User: The target is a nucleotidyltransferase from Candidatus Gottesmanbacteria.

Target sequence: MENPLKEKTTKQYQDLQKAIARLKETLALPPTRVHKDATIKRFELCFELAWKLLQSVCRLEGSESVGIRTIIRSAAQLEVIDDPSAWMSLLDARNETVHMYNESVADKVYEQTKNLVPLVEALLRKTEEILTNESIDQTR

Starting minibinder: NRQEIHFKIMRAYRRMLRYRRAALRTGDDDYRREAREIARELERLLREYDDSDDGESSPAVLEALARVRSVVRAVLQ

In silico complex, binder last:
Amino acid sequence: MENPLKEKTTKQYQDLQKAIARLKETLALPPTRVHKDATIKRFELCFELAWKLLQSVCRLEGSESVGIRTIIRSAAQLEVIDDPSAWMSLLDARNETVHMYNESVADKVYEQTKNLVPLVEALLRKTEEILTNESIDQTR
Amino acid sequence: NRQEIHFKIMRAYRRMLRYRRAALRTGDDDYRREAREIARELERLLREYDDSDDGESSPAVLEALARVRSVVRAVLQ
């Protein structure tokens, strides 16, 4: 257990895998008000885990960026993610969740939650690649 | 500008490792040759990084680049 950052990143990867699976479950349900509310809540948690994983992956690459928007930009420059604009739009959607009492806002946010799934799945694949590289380096 | 060189290094390093894994998996000498070409590019980028005077590097950057140097050396041997 010689690399605490790698261990933390592995745990965050596993937690995000579970969170995205749970988000996908509620997205598969009929879009009743209750199901939309559950989906938005899971989106919030999933987004939180995703940006913290982004931060840790960037740190493995030597980047010490602070702040979500700076982390997204650094991740794009490092090609950890492909579409920083999509991540920025989802950050805006996550910030709108404080206004969920307004059904029009909630419906708009609900539709945007669907866009998080492919972004997280791409991030998980990239993270696995990076962690695999780290293992090869360490065993040599 | 030093950050730009650092990020170029890390992107190229990941590309080199993909080719290296493909070479190990397939035995195809084309993949090994590609990995070695990128390793030479990494040597040039690392020299450019060392020659830049933009500021001091953080411990995280130095640690990441030390890993890159070690693996590049192994690939080129």

The structures and binding changes here are computed, and no measurement confirms them.

The binder's Ala74, in helix 3, has no steady target contact. What does A74R do to affinity?

Advisor: It is predicted to raise it. Arg74 hydrogen-bonds to the backbone of the target's Asp137, probably because its long side chain spans a gap alanine cannot. This mutant becomes the working design.

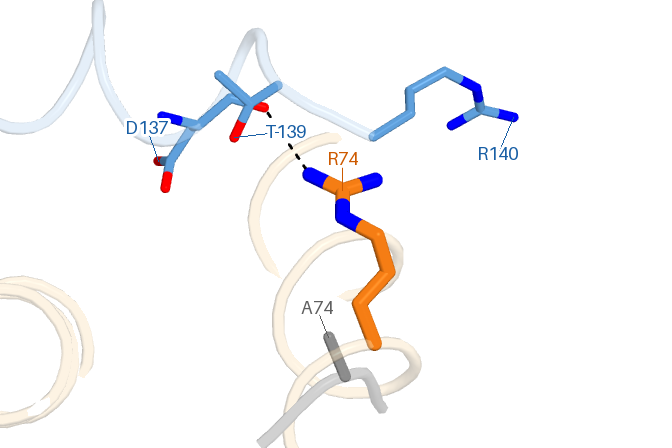
A74R near the target's Asp137, Thr139 and Arg140, with the old side chain gray, the new one orange and target residues blue. Throughout, dashed lines are the polar contacts of just the one model drawn; the text counts only contacts that most of the models share.

User: Leu17, in binder helix 1, rests against the target's Asn133. Is L17M an improvement or a regression?

Advisor: A predicted improvement, so it stays. Met17 touches both Asn133 and Ile136, and the binder's Leu24 also meets Ile136. The added hydrophobic contact seems to outweigh a lost hydrogen bond from the binder's Tyr13 to Asp137.

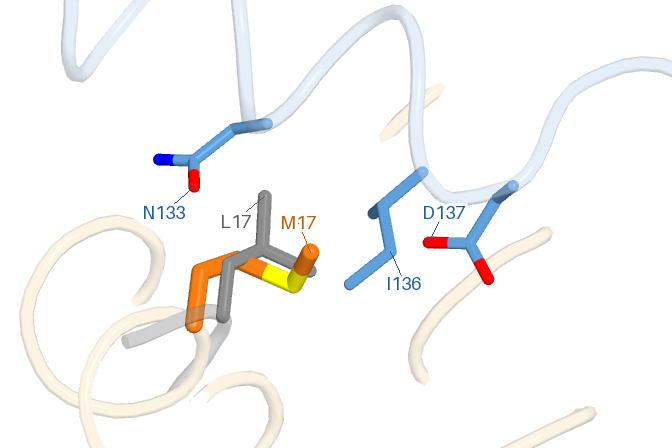
L17M beside the target's Asn133, Ile136 and Asp137.

User: Arg15, in helix 1, makes no lasting target contact. What is your best estimate for R15E?

Advisor: Much weaker binding, by this estimate. Glu15 makes no lasting contact either. The binder's Arg14 settles against the target's Glu61, while Arg74 loses its hydrogen bond. Direct contacts explain little here, but reversing the charge may be unfavorable near this largely acidic site.

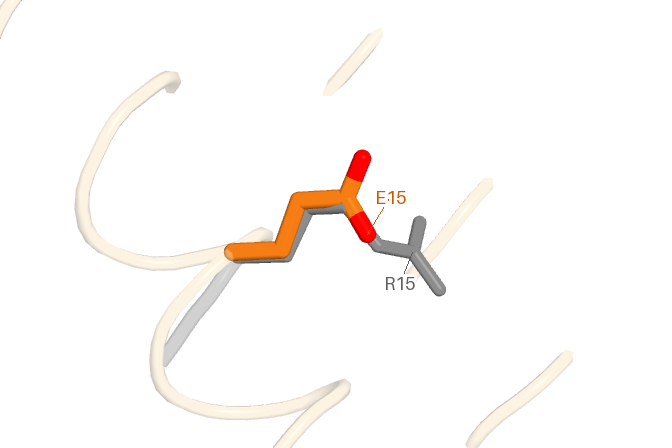
R15E, with no target residue close enough to show.

User: Gln3, early in helix 1, grazes the target's Gln77. How would you describe the impact of Q3D?

Advisor: Strongly negative, most likely. The mutant has no reliably modelled binding position. Aspartate may be too short to reach Gln77, and it adds negative charge, though the cause is uncertain.

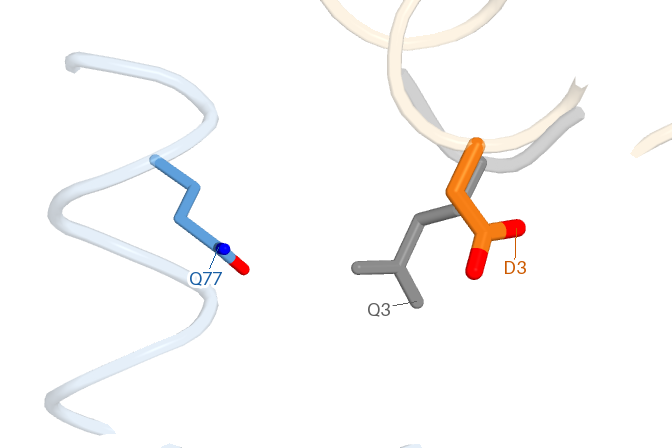
Q3D beside the target's Gln77.

User: Val61, in binder helix 3, leans on the target's Gly62. Is V61A a gain-of-affinity substitution?

Advisor: Yes, predicted affinity improves, and the substitution is kept. Ala61 forms a backbone-to-backbone hydrogen bond with Gly62, and the backbone of the binder's Ala60 bonds to the target's Glu64. A smaller side chain probably lets the helix approach this loop more closely.

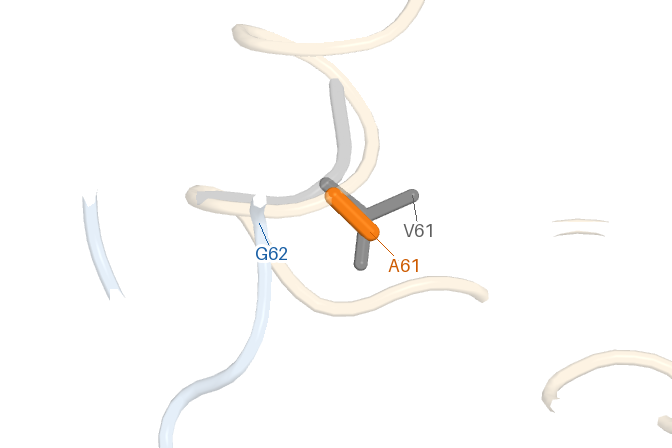
V61A beside the target's Gly62.

User: Ser70, also in helix 3, has no stable target contact. What does S70R do to affinity?

Advisor: Nothing meaningful in the prediction. Arg70 finds no partner either, so added positive charge alone apparently isn't enough. The working design keeps serine.

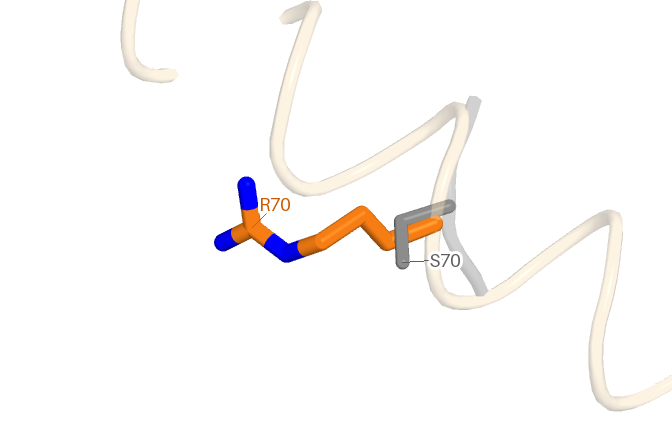
S70R, with no target residue near enough to draw.

User: His6, in helix 1, hydrogen-bonds to the backbone of the target's Glu61 and touches Gly62. Does H6R improve on the working design?

Advisor: It is a large predicted regression, with no dependable model of the complex. The compact histidine ring may fit against this backbone in a way that long, flexible arginine cannot.

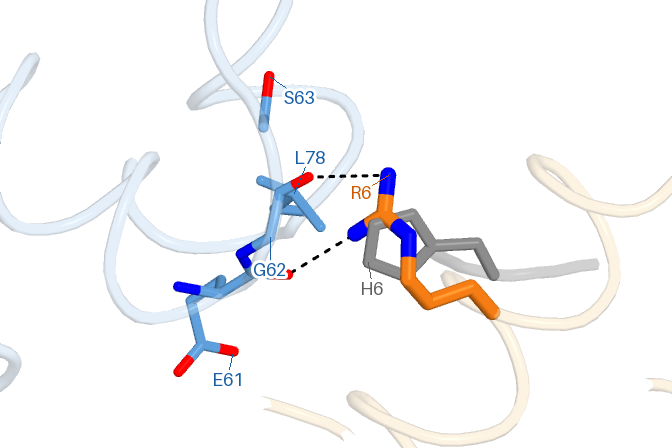
H6R near the target's Glu61, Gly62, Ser63 and Leu78.

User: The binder's Arg18, in helix 1, forms a salt bridge with the target's Glu129 but lies near the positive Lys126. Would R18Q strengthen, weaken or preserve binding?

Advisor: Weaken it, by this estimate. Gln18 still hydrogen-bonds to Glu129, but losing the salt bridge seems to cost more than relieving the repulsion gains. Arginine stays.

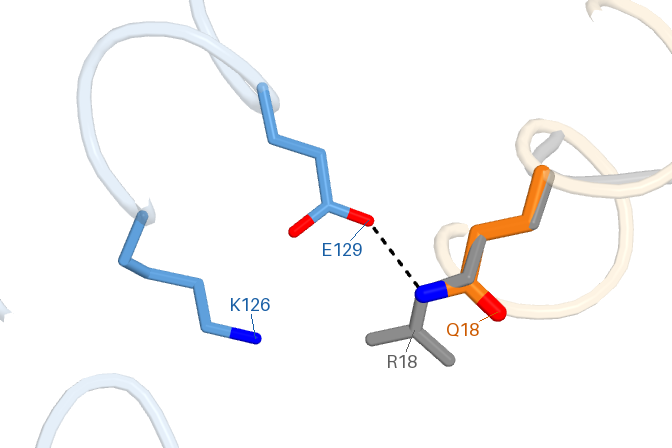
R18Q beside the target's Lys126 and Glu129.

User: Arg21, a helical turn further on, has a salt bridge to the target's Glu129, a hydrogen bond to Asn133 and contact with Ile136. What is the impact of R21H?

Advisor: Negligible, most likely, and it isn't adopted. His21 retains the Asn133 and Ile136 contacts without the salt bridge, suggesting that charge matters little here.

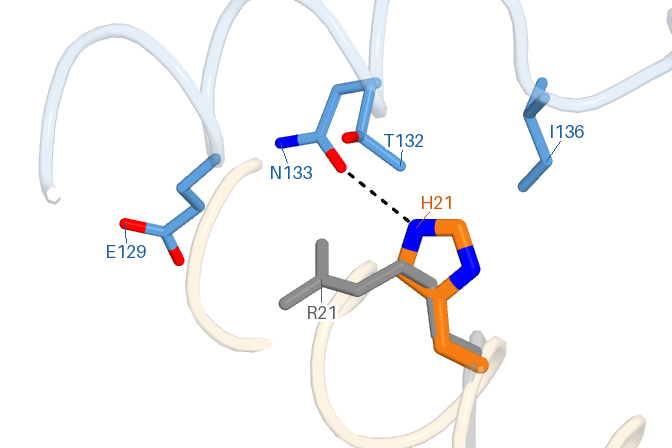
R21H near the target's Glu129, Thr132, Asn133 and Ile136.

User: Neighboring Arg20 only brushes the target's Asp137. Does R20H gain affinity?

Advisor: No, predicted affinity is about unchanged. His20 lies against the target's Arg140, perhaps trading one modest contact for another. The working design keeps arginine.

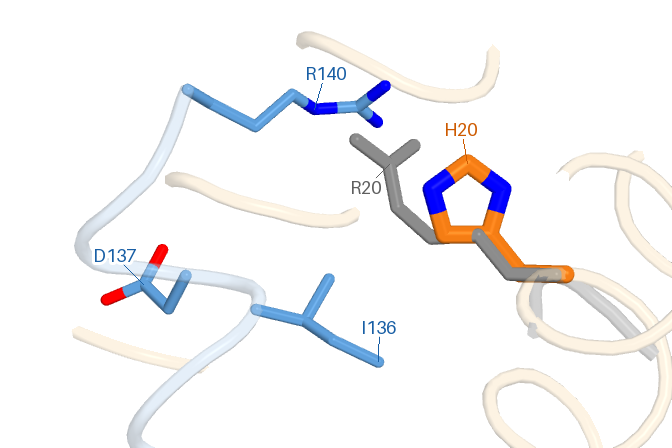
R20H near the target's Ile136, Asp137 and Arg140.

User: Phe7, in helix 1, nestles against the target's Ser63, Gln77 and Leu78. What does F7W do to affinity?

Advisor: It lowers it sharply in the prediction, and the binder can no longer be placed with confidence. Tryptophan's double ring is probably too bulky for this space.

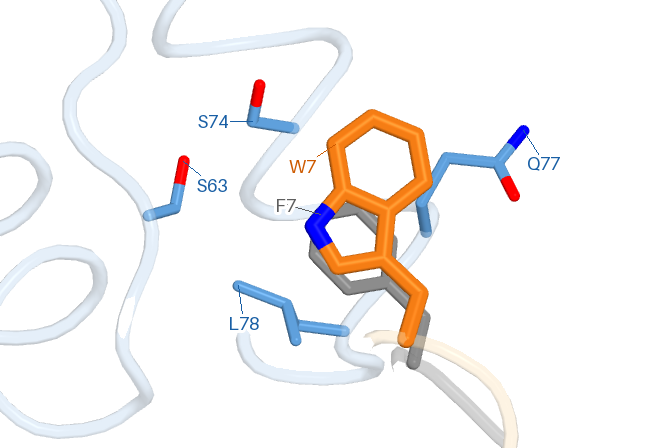
F7W among the target's Ser63, Ser74, Gln77 and Leu78.

User: Take R21L, S58K and A60F together. Arg21 contacts the target's Glu129, Asn133 and Ile136. Ser58, in a binder loop, skims the target's Gly62 and Glu64. Ala60, in helix 3, touches both and bonds to Glu64 through its backbone. Improvement or regression?

Advisor: A predicted improvement, and all three enter the working design. Leu21 keeps only the Ile136 contact, and Lys58 lies against Glu64. Phe60 retains alanine's contacts and also reaches the target's Leu5 and Arg59. Broader nonpolar contact may help, but no single substitution can take the credit.

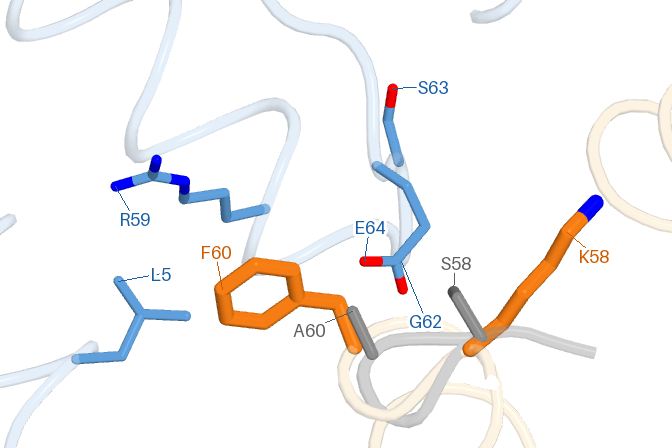
A60F and S58K near the target's Leu5, Arg59, Gly62, Ser63 and Glu64.

User: Phe7 now touches the target's Ser74 as well as Ser63, Gln77 and Leu78. What is your estimate for F7V?

Advisor: Binding is expected to weaken. Val7 reaches only Gln77, and the binder's Arg11 loses its packing against Leu78. Valine seems to underfill the space that tryptophan overfills, so phenylalanine remains.

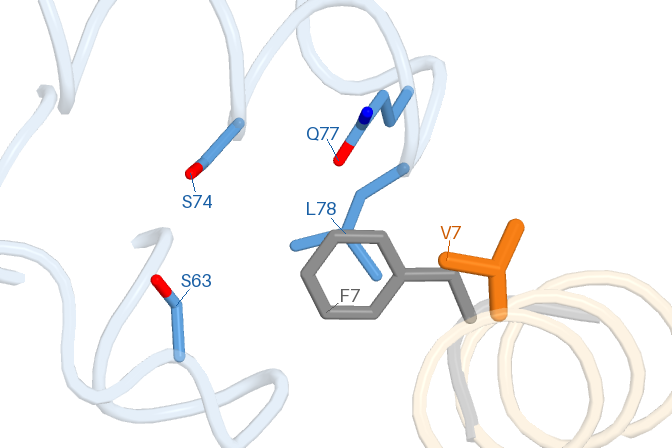
F7V among the target's Ser63, Ser74, Gln77 and Leu78.

User: In the current working design, Arg20 forms a salt bridge with the target's Asp137. How does R20M affect binding?

Advisor: Very negatively, most likely. Met20 has no steady partner. The binder's Phe7 also loses the target's Ser74, Lys58 loses Glu64, and Phe60 loses its backbone bond to Glu64. Histidine was tolerated before this salt bridge appeared, so the position may need a polar partner for the target rather than arginine specifically.

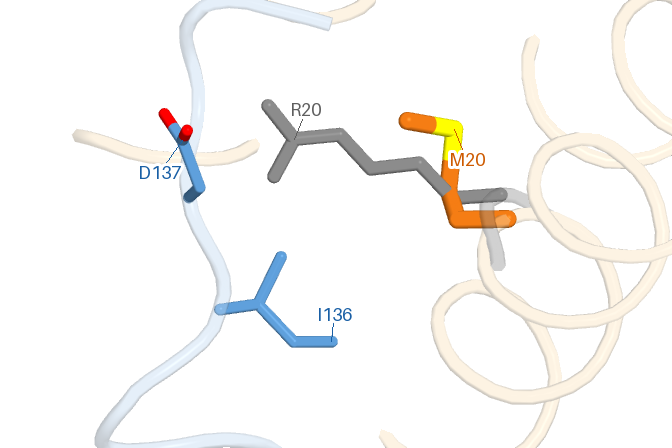
R20M near the target's Ile136 and Asp137.

User: Arg11, in helix 1, hydrogen-bonds to the backbone of the target's Gln77, touches Leu78 and Glu79, and forms a salt bridge with Glu79. Is R11K a gain-of-affinity substitution?

Advisor: No, it greatly reduces predicted affinity. Lys11 still touches Leu78 and Glu79 but makes neither polar bond. The binder's Arg14 gains packing on Glu61, while Phe7 loses Ser63 and Ser74. Arginine's forked guanidinium group can probably serve two partners where lysine's single amine cannot.

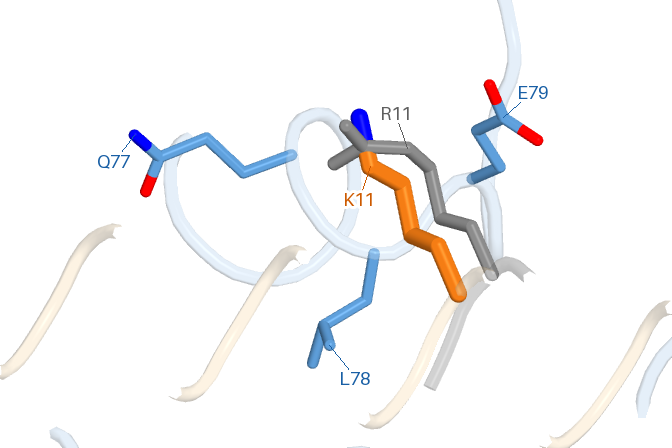
R11K beside the target's Gln77, Leu78 and Glu79.

User: The binder's Phe60 covers the target's Leu5, Arg59, Gly62 and Glu64, with a backbone bond to Glu64. What does F60L do to affinity?

Advisor: It is predicted to lower it substantially. Leu60 touches only Arg59 and Glu64, without the backbone bond, and the binder's Phe7 loses Ser74. The broad ring appears to cover this patch better than leucine.

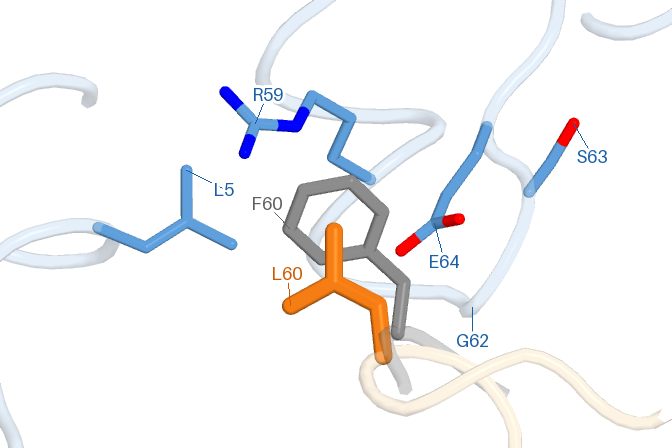
F60L near the target's Leu5, Arg59, Gly62, Ser63 and Glu64.

User: Which design is best overall?

Advisor: The one carrying L17M, R21L, S58K, A60F, V61A and A74R. It is predicted to bind far better than the starting design, with a confidently modelled interface.

Its sequence: NRQEIHFKIMRAYRRMMRYRLAALRTGDDDYRREAREIARELERLLREYDDSDDGESKPFALEALARVRSVVRRVLQ

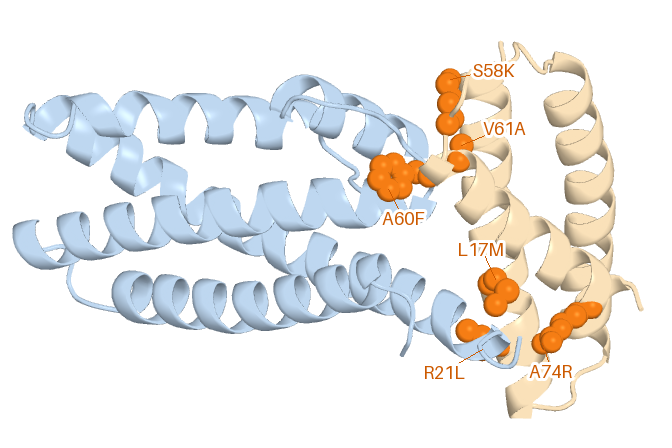
The whole complex, with the target pale blue, the binder pale orange and side chains that differ from the start as orange spheres.

User: What does this target want from a binder?

Advisor: On binder helix 1, the predictions favor Gln3 beside the target's Gln77, His6 against the Glu61 backbone and Phe7 against Leu78. They favor arginines at 11, 18 and 20, paired with the target's Glu79, Glu129 and Asp137. Met17 and Leu21 offer nonpolar contact to Ile136, although position 21 also tolerates histidine.

On helix 3, they favor aromatic Phe60 and small Ala61 against the target's Gly62 to Glu64 loop, and long Arg74 reaching Asp137. The binder's Met10, Arg14, Arg67 and Val71 also line the modelled interface but were never varied.

They argue against acidic residues at binder positions 3 and 15, arginine at 6, and a much larger or smaller side chain at 7. Methionine at 20 and even the conservative-looking lysine at 11 and leucine at 60 are also predicted to be costly.